Student: Which surface of the target does this minibinder cover?

Tutor: Mainly a helical stretch, with nonpolar side chains toward one end and several basic ones along its length, plus neighbouring loops. The target is an Activator of Hsp90 ATPase homologue 1/2-like C-terminal domain-containing protein. All structures and binding effects here are computed, not measured in a laboratory.

Student: The target sequence is: MATFRARDRSSAVLQSSRSEVWAALTDPDLIARLTPYVTSIEAHGDRWTWRMGTIPVLGVSVAPKFTEVMELHPEERIVFTHDPEQPDEMTAVTGTYDLADHGDGGTEVSIDLEIAATLPLPGLTRIAVERVMAGVVKHMGTVFSRNLLKHLGEA

The 78-residue starting binder is: SLIKNLEDVIKIYEEGEEDLTKEFLKWYKAASGKEKEELLKQYLKIMKEFKEFFKNLIQEIVEFIEEEAKENGIDLNQ

In silico complex, binder last:
């Protein structure tokens, strides 16, 4: 068993208000539609369970499921951490969204997240999967950002 | 930006290709007989699939760049 990590830190300046951005970021069905490789997000109280589609990686189909505990600070910050009541999940996602006013009525959105996954992968497969996951995380963040802008009418 | 995304993904791919090859060579040199054959089969399979994945990912990013250029009025038929 080996654990690998990928991290994404980025920000964007939006013309939309913090209220409009907040509404989008707290809508699990919308987030699932805007994020590539996501099949569904189910919210149960303060817990969001993400179900990823099958990602064929090096002859292995990986369909990770992970659950986040959502700490909401309206229109300011979302803190999400792996749900400690789900110790058997092999993937953990932890991070923050930060919203700040920008200019006249706009919003600066910052994301800082880390993915940790534990996989029983030997030698060369581990190296390859780690690099594939880094590429996936980078691309997911970029596509999500573009889709969010289009949803908000800014692109 | 999408261009920066493309640069970052290409760098991830290039470093991964190098790391895979270096690790393979390390194990291959230390192995003997049938172990060498199995390591070579594993390396070729993994490298083929690794390259295919990044080829497809890079192509997808390029398609998004083309869409953005068209949306911004850039004529791609020149």
């Amino acid at each position: 068993m080996a654990t690998f990590r990928a991290r994404d830190r980025s920000s964007a300046v939006l013309q939309s208000s913090r209220s409009e951005v907040w509404a989008a970021l707290t809508d699990p069905d919308l987030i699932a539609r805007l994020t590539p490789y996501v099949t569904s997000i189910e919210a149960h109280g303060d817990r969001w369970t993400w179900r990823m589609g099958t990602i064929p990686v090096l002859g292995v189909s990986v369909a990770p499921k992970f659950t986040e505990v959502m700490e909401l600070h309206p229109e300011e910050r979302i803190v999400f951490t792996h749900d400690p009541e789900q110790p058997d999940e092999m993937t953990a996602v932890t991070g923050t969204y930060d919203l700040a006013d920008h200019g006249d009525g706009g919003t600066e959105v910052s994301i800082d997240l880390e993915i940790a996954a534990t996989l029983p992968l030997p030698g060369l497969t581990r190296i390859a999967v780690e690099r594939v996951m880094a590429g996936v995380v980078k691309h997911m963040g970029t596509v999500f950002s573009r889709n969010l802008l289009k949803h908000l009418g800014e692109a | 930006s999408l261009i920066k995304n493309l640069e970052d993904v290409i760098k991830i791919y290039e470093e991964g290709e190098e790391d895979l090859t270096k690790e393979f060579l390390k194990w291959y040199k230390a192995a003997s007989g049938k172990e060498k054959e199995e390591l070579l089969k594993q390396y070729l399979k993994i490298m083929k699939e690794f390259k295919e994945f990044f080829k497809n990912l890079i192509q997808e990013i390029v398609e998004f760049i083309e869409e953005e250029a068209k949306e911004n009025g850039i004529d791609l038929n020149q």

Characterise the binding outcome of Glu23→Phe with Ile46→Lys. Binder Glu23 starts against target Leu124 and Ile127, and binder Ile46 against target Leu124 and Thr125.

Tutor: Impaired binding is predicted, so the starting design remains the incumbent, the best so far, on which each mutant is built. Phe23 keeps the old contacts and adds target Gly123, but Lys46 and binder Phe24 both lose target Leu124. A charge may suit this nonpolar patch poorly, though either mutation could be responsible.

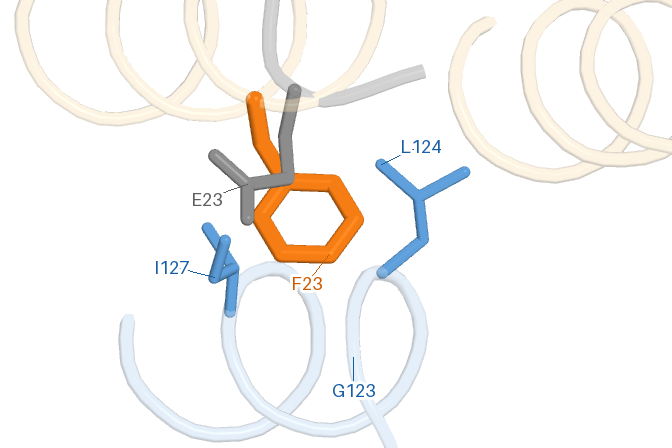
Glu23→Phe beside target Gly123, Leu124 and Ile127, with the old side chain gray, the new one orange and target residues blue. Only one of the repeated predictions is pictured each time, with dashes for its possible hydrogen bonds; the text follows the consensus of the predictions, so the two can differ.

Student: Is binding lost with Asn5→Thr and Leu20→Glu? Asn5 hydrogen-bonds to target Thr142, while Leu20 rests on target Leu124, Ile127 and Ala128.

Tutor: Yes, predicted binding declines sharply. Thr5 keeps the hydrogen bond. Glu20 bonds to the target's Ala128 backbone but loses Leu124, as do binder Glu23 and Phe24. The likelier cause is the cost of stripping water from a carboxylate in nonpolar surroundings.

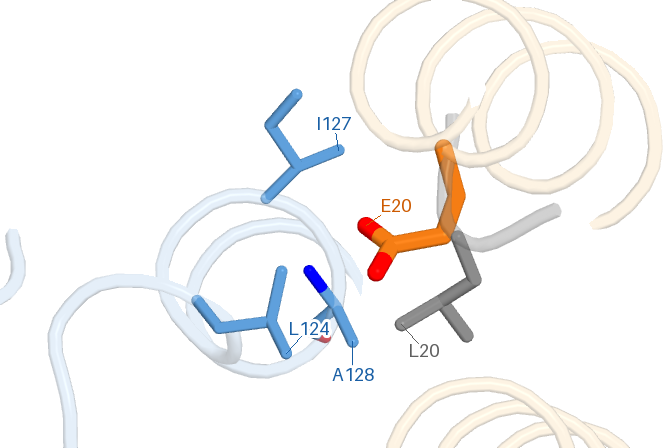
Leu20→Glu beside target Leu124, Ile127 and Ala128.

Student: What's the binding outcome of Glu60→Arg with Phe64→Asn? Glu60 hydrogen-bonds to target His139, and Phe64 lies against target His139 and Val143.

Tutor: No meaningful shift is predicted, and the incumbent stays. Arg60 touches His139 without the hydrogen bond, while Asn64 only grazes its partners. This end of the interface seems tolerant, unless the mutations offset each other.

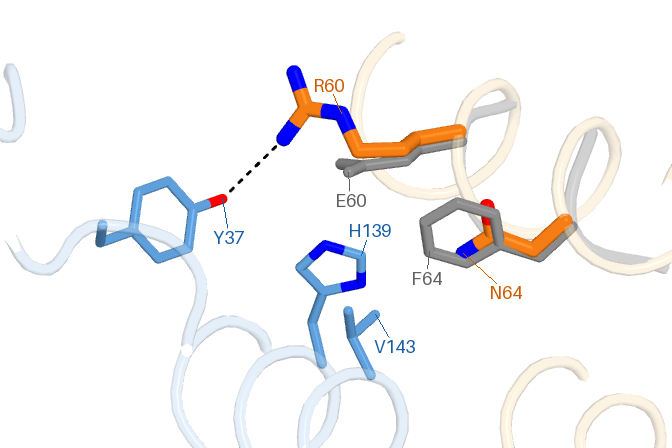
Phe64→Asn and Glu60→Arg near target Tyr37, His139 and Val143.

Student: Is Tyr43→Asp with Leu57→Ser likely to strengthen binding? Tyr43 contacts target Leu124, and Leu57 covers target Gly135 and His139.

Tutor: No, it is expected to weaken it greatly. Asp43 just brushes target Pro122, Ser57 has no lasting contact, and the binder shifts position. Glycine leaves a hollow on a helix that leucine can fill and serine probably cannot, although losing the tyrosine may also matter.

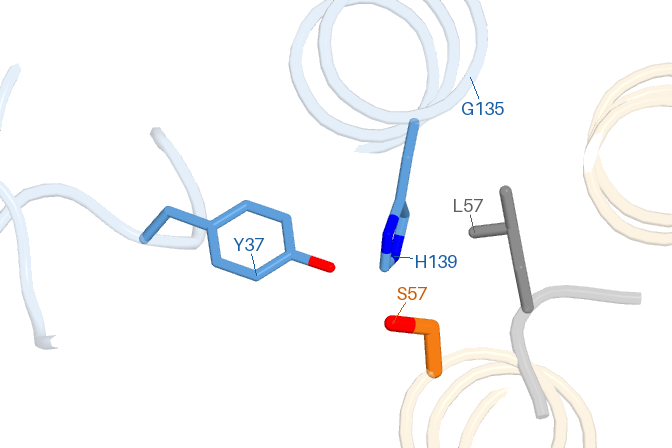
Leu57→Ser near target Tyr37, Gly135 and His139.

Student: Characterise the outcome of Ile12→Trp with Phe54→Val. Ile12 meets target Arg131 and Ala134, and Phe54 meets target Arg131 and Val132.

Tutor: Severely impaired binding, by prediction. Trp12 hydrogen-bonds to the Arg131 backbone and reaches target Gly135, but Val54 makes no stable contact. Valine may leave a central gap, or tryptophan may crowd the fit.

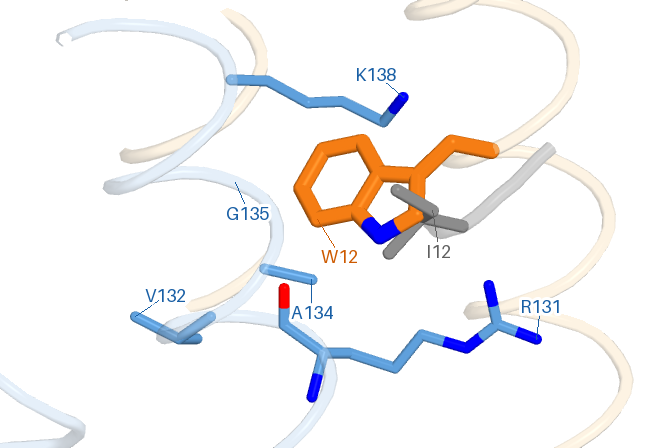
Ile12→Trp among target Arg131, Val132, Ala134, Gly135 and Lys138.

Student: Is binding lost with Asn5→Asp and Gln42→Glu? Asn5 has its hydrogen bond to target Thr142, and Gln42 scarcely reaches target Leu124.

Tutor: No, a gain is predicted, and this mutant becomes the incumbent. Asp5 keeps the hydrogen bond and adds a salt bridge to target Lys138, while Glu42 settles against Leu124. Extra negative charge plausibly suits this basic helix, but neither mutation can take the credit alone.

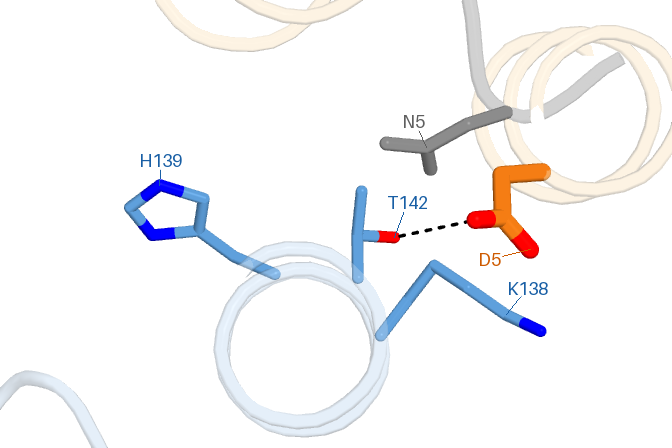
Asn5→Asp beside target Lys138, His139 and Thr142.

Student: What's the binding outcome of Phe64→Met? In this incumbent, Phe64 touches target Thr142, Val143 and Arg146.

Tutor: No meaningful computed shift, so phenylalanine stays. Met64 touches the same residues, suggesting that an aromatic ring is unnecessary here.

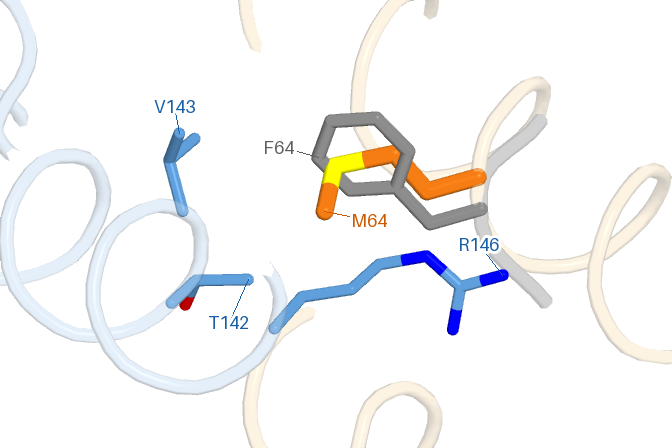
Phe64→Met beside target Thr142, Val143 and Arg146.

Student: Is Asp19→Met with Phe53→Gln likely to strengthen binding? Asp19 forms a salt bridge with target Arg131, and Phe53 covers target Val132, Gly135 and Val136.

Tutor: No, the prediction is weaker binding. Neither new side chain holds a contact with the target, and the binder moves. Losing the charge pair, the nonpolar cover over the valines, or both could account for it.

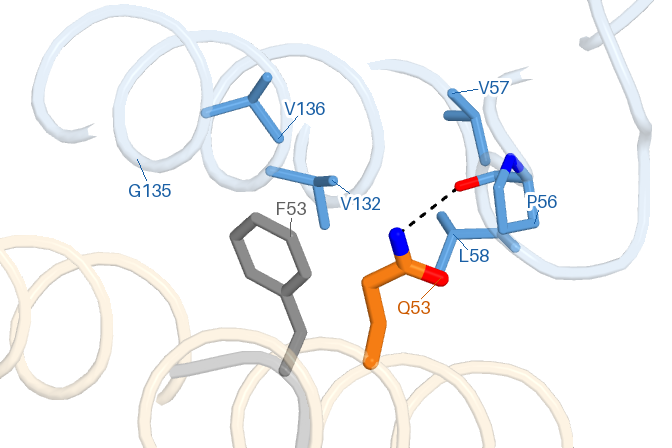
Phe53→Gln near target Pro56, Val57, Leu58, Val132, Gly135 and Val136.

Student: Characterise the binding outcome of Asp5→His. Asp5 pairs with target Lys138 and hydrogen-bonds to target Thr142.

Tutor: Essentially unchanged binding in the model, so the incumbent keeps Asp5. His5 gives up the salt bridge but still touches Lys138, and hydrogen-bonds to target His139 as well as Thr142. The new interactions may repay the lost one.

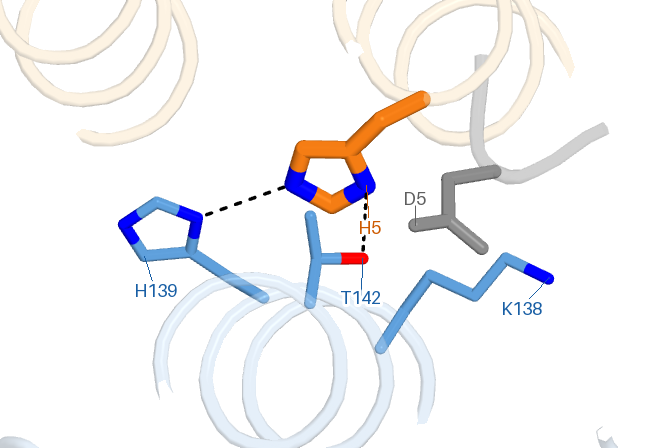
Asp5→His beside target Lys138, His139 and Thr142.

Student: Is binding lost with Leu2→Arg and Phe54→Ile? Leu2 skims target Thr142 and Arg146, while Phe54 sits on target Arg131, Val132 and Gly135.

Tutor: Yes, modelled binding declines. Arg2 hydrogen-bonds to the Thr142 backbone, but Ile54 falls out of contact and binder Phe50 loses target Val132. Both mutants that shrink Phe54 fare worse, which suggests that the ring's reach matters, though each carries a second mutation.

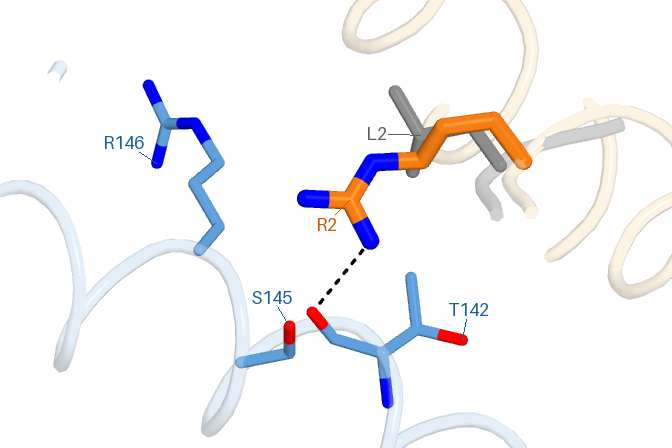
Leu2→Arg near target Thr142, Ser145 and Arg146.

Student: What's the binding outcome of Trp27→Arg? Trp27 has no consistent contact with the target.

Tutor: A predicted improvement, so Arg27 joins Asp5 and Glu42 in the incumbent. It only grazes target Gly123, and the contacts don't explain the gain.

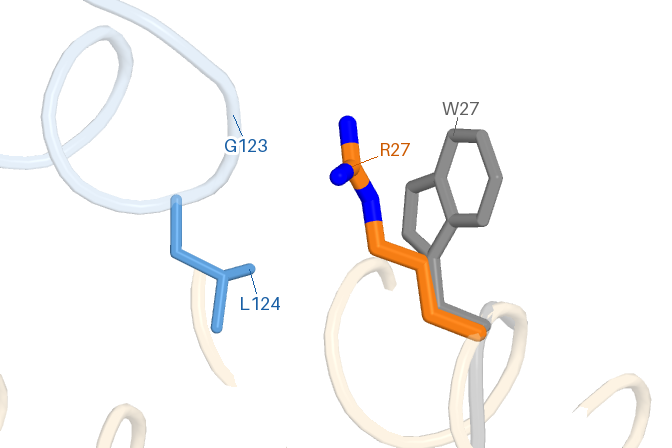
Trp27→Arg near target Gly123 and Leu124.

Student: With Arg27 in place, is Asp5→His likely to strengthen binding? Asp5 still engages target Lys138 and Thr142.

Tutor: No, it is predicted to be about neutral, and is not kept. His5 touches both and hydrogen-bonds to target His139, but lacks the salt bridge and the bond to Thr142. Again it looks like an even trade.

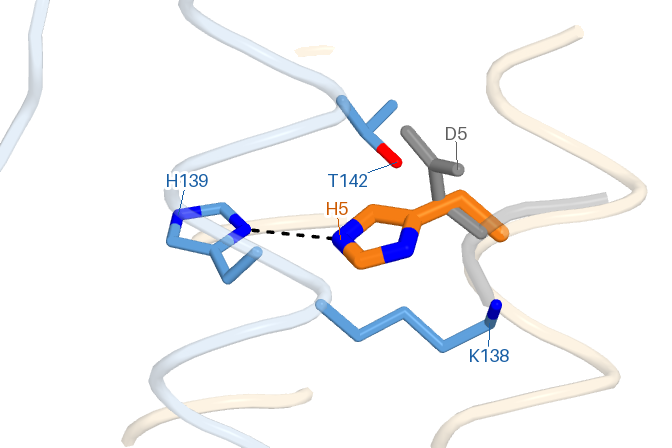
Asp5→His beside target Lys138, His139 and Thr142, with the old binder laid onto the new pose.

Student: Characterise the binding outcome of Glu60→Gln. Glu60 leans on target His139 and hydrogen-bonds to it.

Tutor: Greatly impaired binding is predicted. Gln60 leaves His139 and only brushes target Tyr37, while binder Asp5 loses its salt bridge and binder Phe24 and Phe54 lose contacts. Charge alone is a doubtful explanation, since the mutant with Arg60 and Asn64 holds level. Arginine stays against His139, so that contact may be what matters.

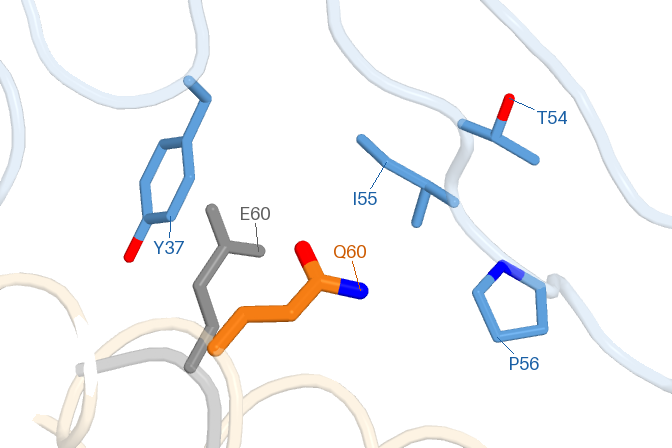
Glu60→Gln near target Tyr37, Thr54, Ile55 and Pro56, with the old binder laid onto the new pose.

Student: Is binding lost with Asp5→His and Leu20→Phe together? Asp5 engages target Lys138 and Thr142, and Leu20 rests on target Leu124, Ile127 and Ala128.

Tutor: No, computed binding improves, and both mutations enter the incumbent. His5 hydrogen-bonds to target His139 and Thr142, and Phe20 lies over Ile127 and Ala128. Binder Arg27 now reaches target Leu124, and binder Glu60 bonds to target Tyr37. Since His5 alone is neutral on the same background, the larger nonpolar Phe20 probably supplies the gain, by itself or together with histidine.

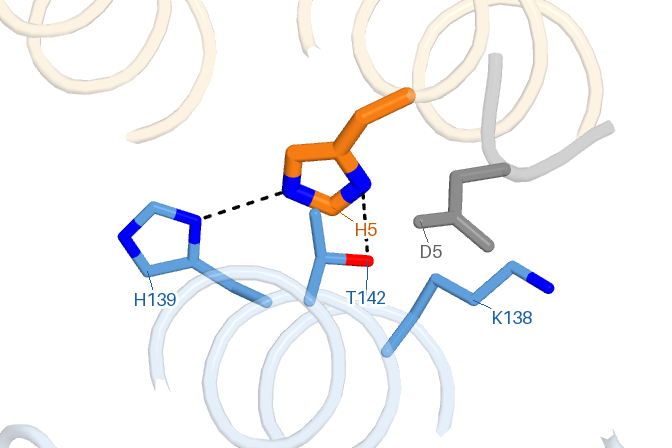
Asp5→His beside target Lys138, His139 and Thr142.

Student: What's the binding outcome of Glu15→Ala with Phe50→Ser? Glu15 forms a salt bridge with target Arg131, and Phe50 nestles among target Leu58, Ala128, Arg131 and Val132.

Tutor: A large predicted reduction. Ala15 loses touch with the target, and Ser50 hardly reaches Leu58. Removing so central a ring probably leaves a cavity, though the missing salt bridge may share the blame.

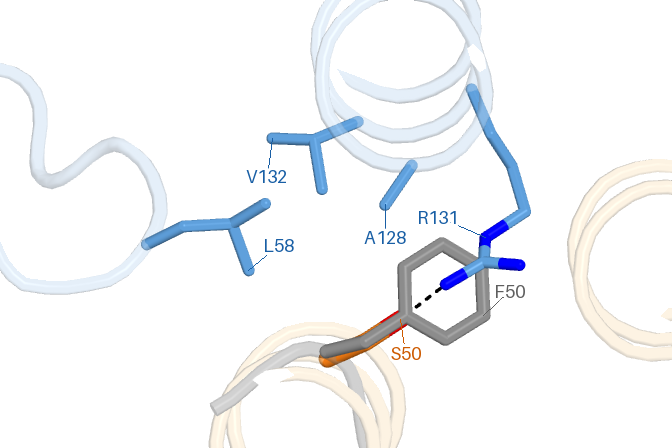
Phe50→Ser among target Leu58, Ala128, Arg131 and Val132.

Student: Is Asp8→Glu with Val9→Ile likely to strengthen binding? Asp8 forms a salt bridge with target Lys138, while Val9 has no regular partner on the target.

Tutor: No, the expected effect is neutral, and the incumbent stands. Glu8 loses the salt bridge, while Ile9 reaches target Gly135 and Lys138. The changes may cancel, or both may be minor.

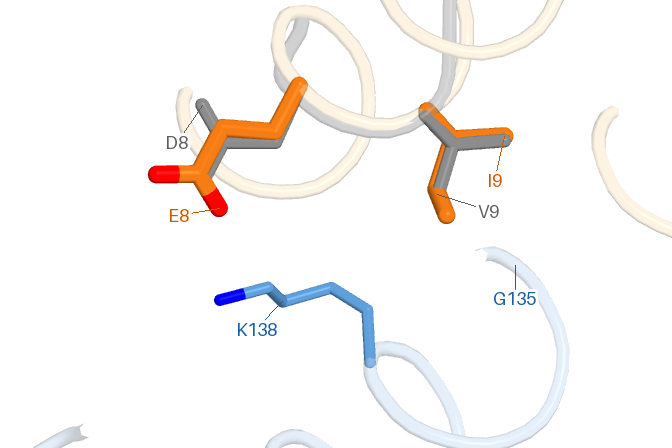
Val9→Ile and Asp8→Glu beside target Gly135 and Lys138.

Student: Characterise the outcome of Phe50→Tyr with Phe64→Asp. Phe50 sits among target Leu58, Ala128, Arg131 and Val132, and Phe64 now touches target His139 and Val143.

Tutor: Binding is predicted to be about unchanged, so neither is kept. Tyr50 retains the same partners, while Asp64 makes only glancing contact with His139. This fits a ring being useful at binder position 50 and dispensable at 64.

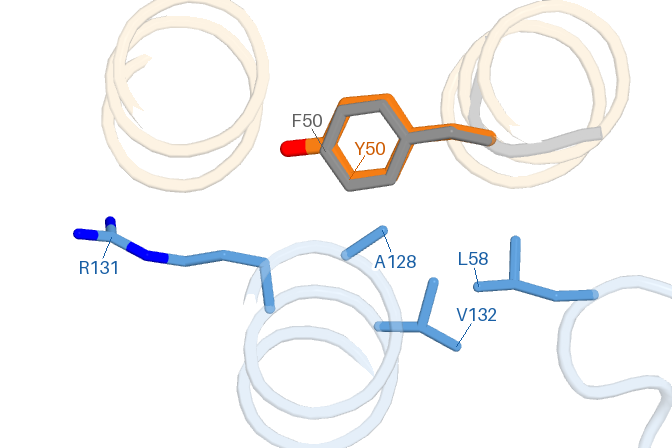
Phe50→Tyr among target Leu58, Ala128, Arg131 and Val132.

Student: Is binding lost with Val9→Ile alone, where valine makes no lasting target contact?

Tutor: No, it's preserved in the model, and valine stays. Ile9 again meets target Gly135 and Lys138, so added contact need not bring a gain. It also suggests that Asp8→Glu costs little in the earlier pair.

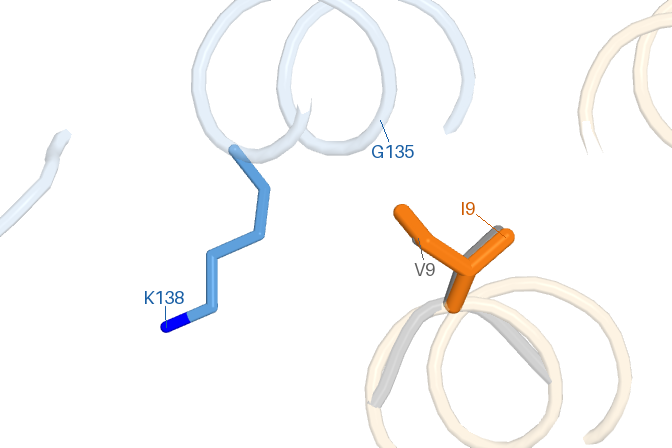
Val9→Ile beside target Gly135 and Lys138.

Student: What's the binding outcome of Phe50→Tyr alone, starting from the same contacts with target Leu58, Ala128, Arg131 and Val132?

Tutor: No meaningful shift is predicted, and the incumbent holds. Tyr50 keeps all but Leu58. The ring apparently does the same job, with no clear benefit from the hydroxyl.

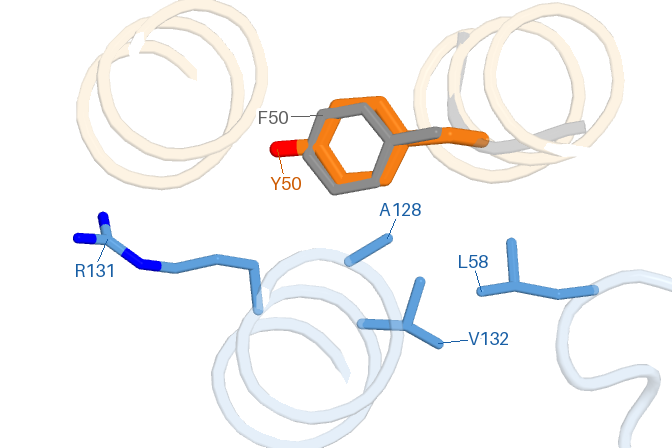
Phe50→Tyr near target Leu58, Ala128, Arg131 and Val132.

Student: Which design comes out best overall?

Tutor: The one carrying Asn5→His, Leu20→Phe, Trp27→Arg and Gln42→Glu. It is predicted to bind far better than the start, with a confidently modelled interface.

Its sequence is: SLIKHLEDVIKIYEEGEEDFTKEFLKRYKAASGKEKEELLKEYLKIMKEFKEFFKNLIQEIVEFIEEEAKENGIDLNQ

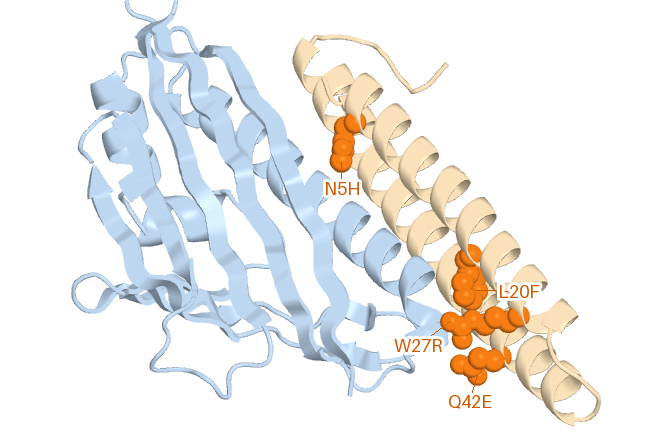
The final complex, with the target pale blue, the binder pale orange and the side chains that differ from the start as orange spheres.

Student: What does this target want from a binder?

Tutor: The predictions favor two helices that lay large nonpolar side chains along the target from Ile127 to His139. Binder Phe20 covers target Ile127 and Ala128, binder Phe50, Phe53 and Phe54 surround target Val132, and binder Leu57 covers target Gly135. Tyrosine also serves at position 50.

Around that core they favor polar partners: binder Glu15 and Asp19 for target Arg131, histidine or aspartate at binder position 5 near target Lys138 and Thr142, and binder Glu60 against target His139. Arginine is preferred to tryptophan at binder position 27, for unclear reasons, while position 64 accepts varied side chains.

They argue against shrinking the core residues or making them polar, placing charges at binder positions 20, 43 or 46, and putting glutamine at 60. Apart from the glutamine, those warnings rest on paired mutations, so they describe the surface more reliably than any single position.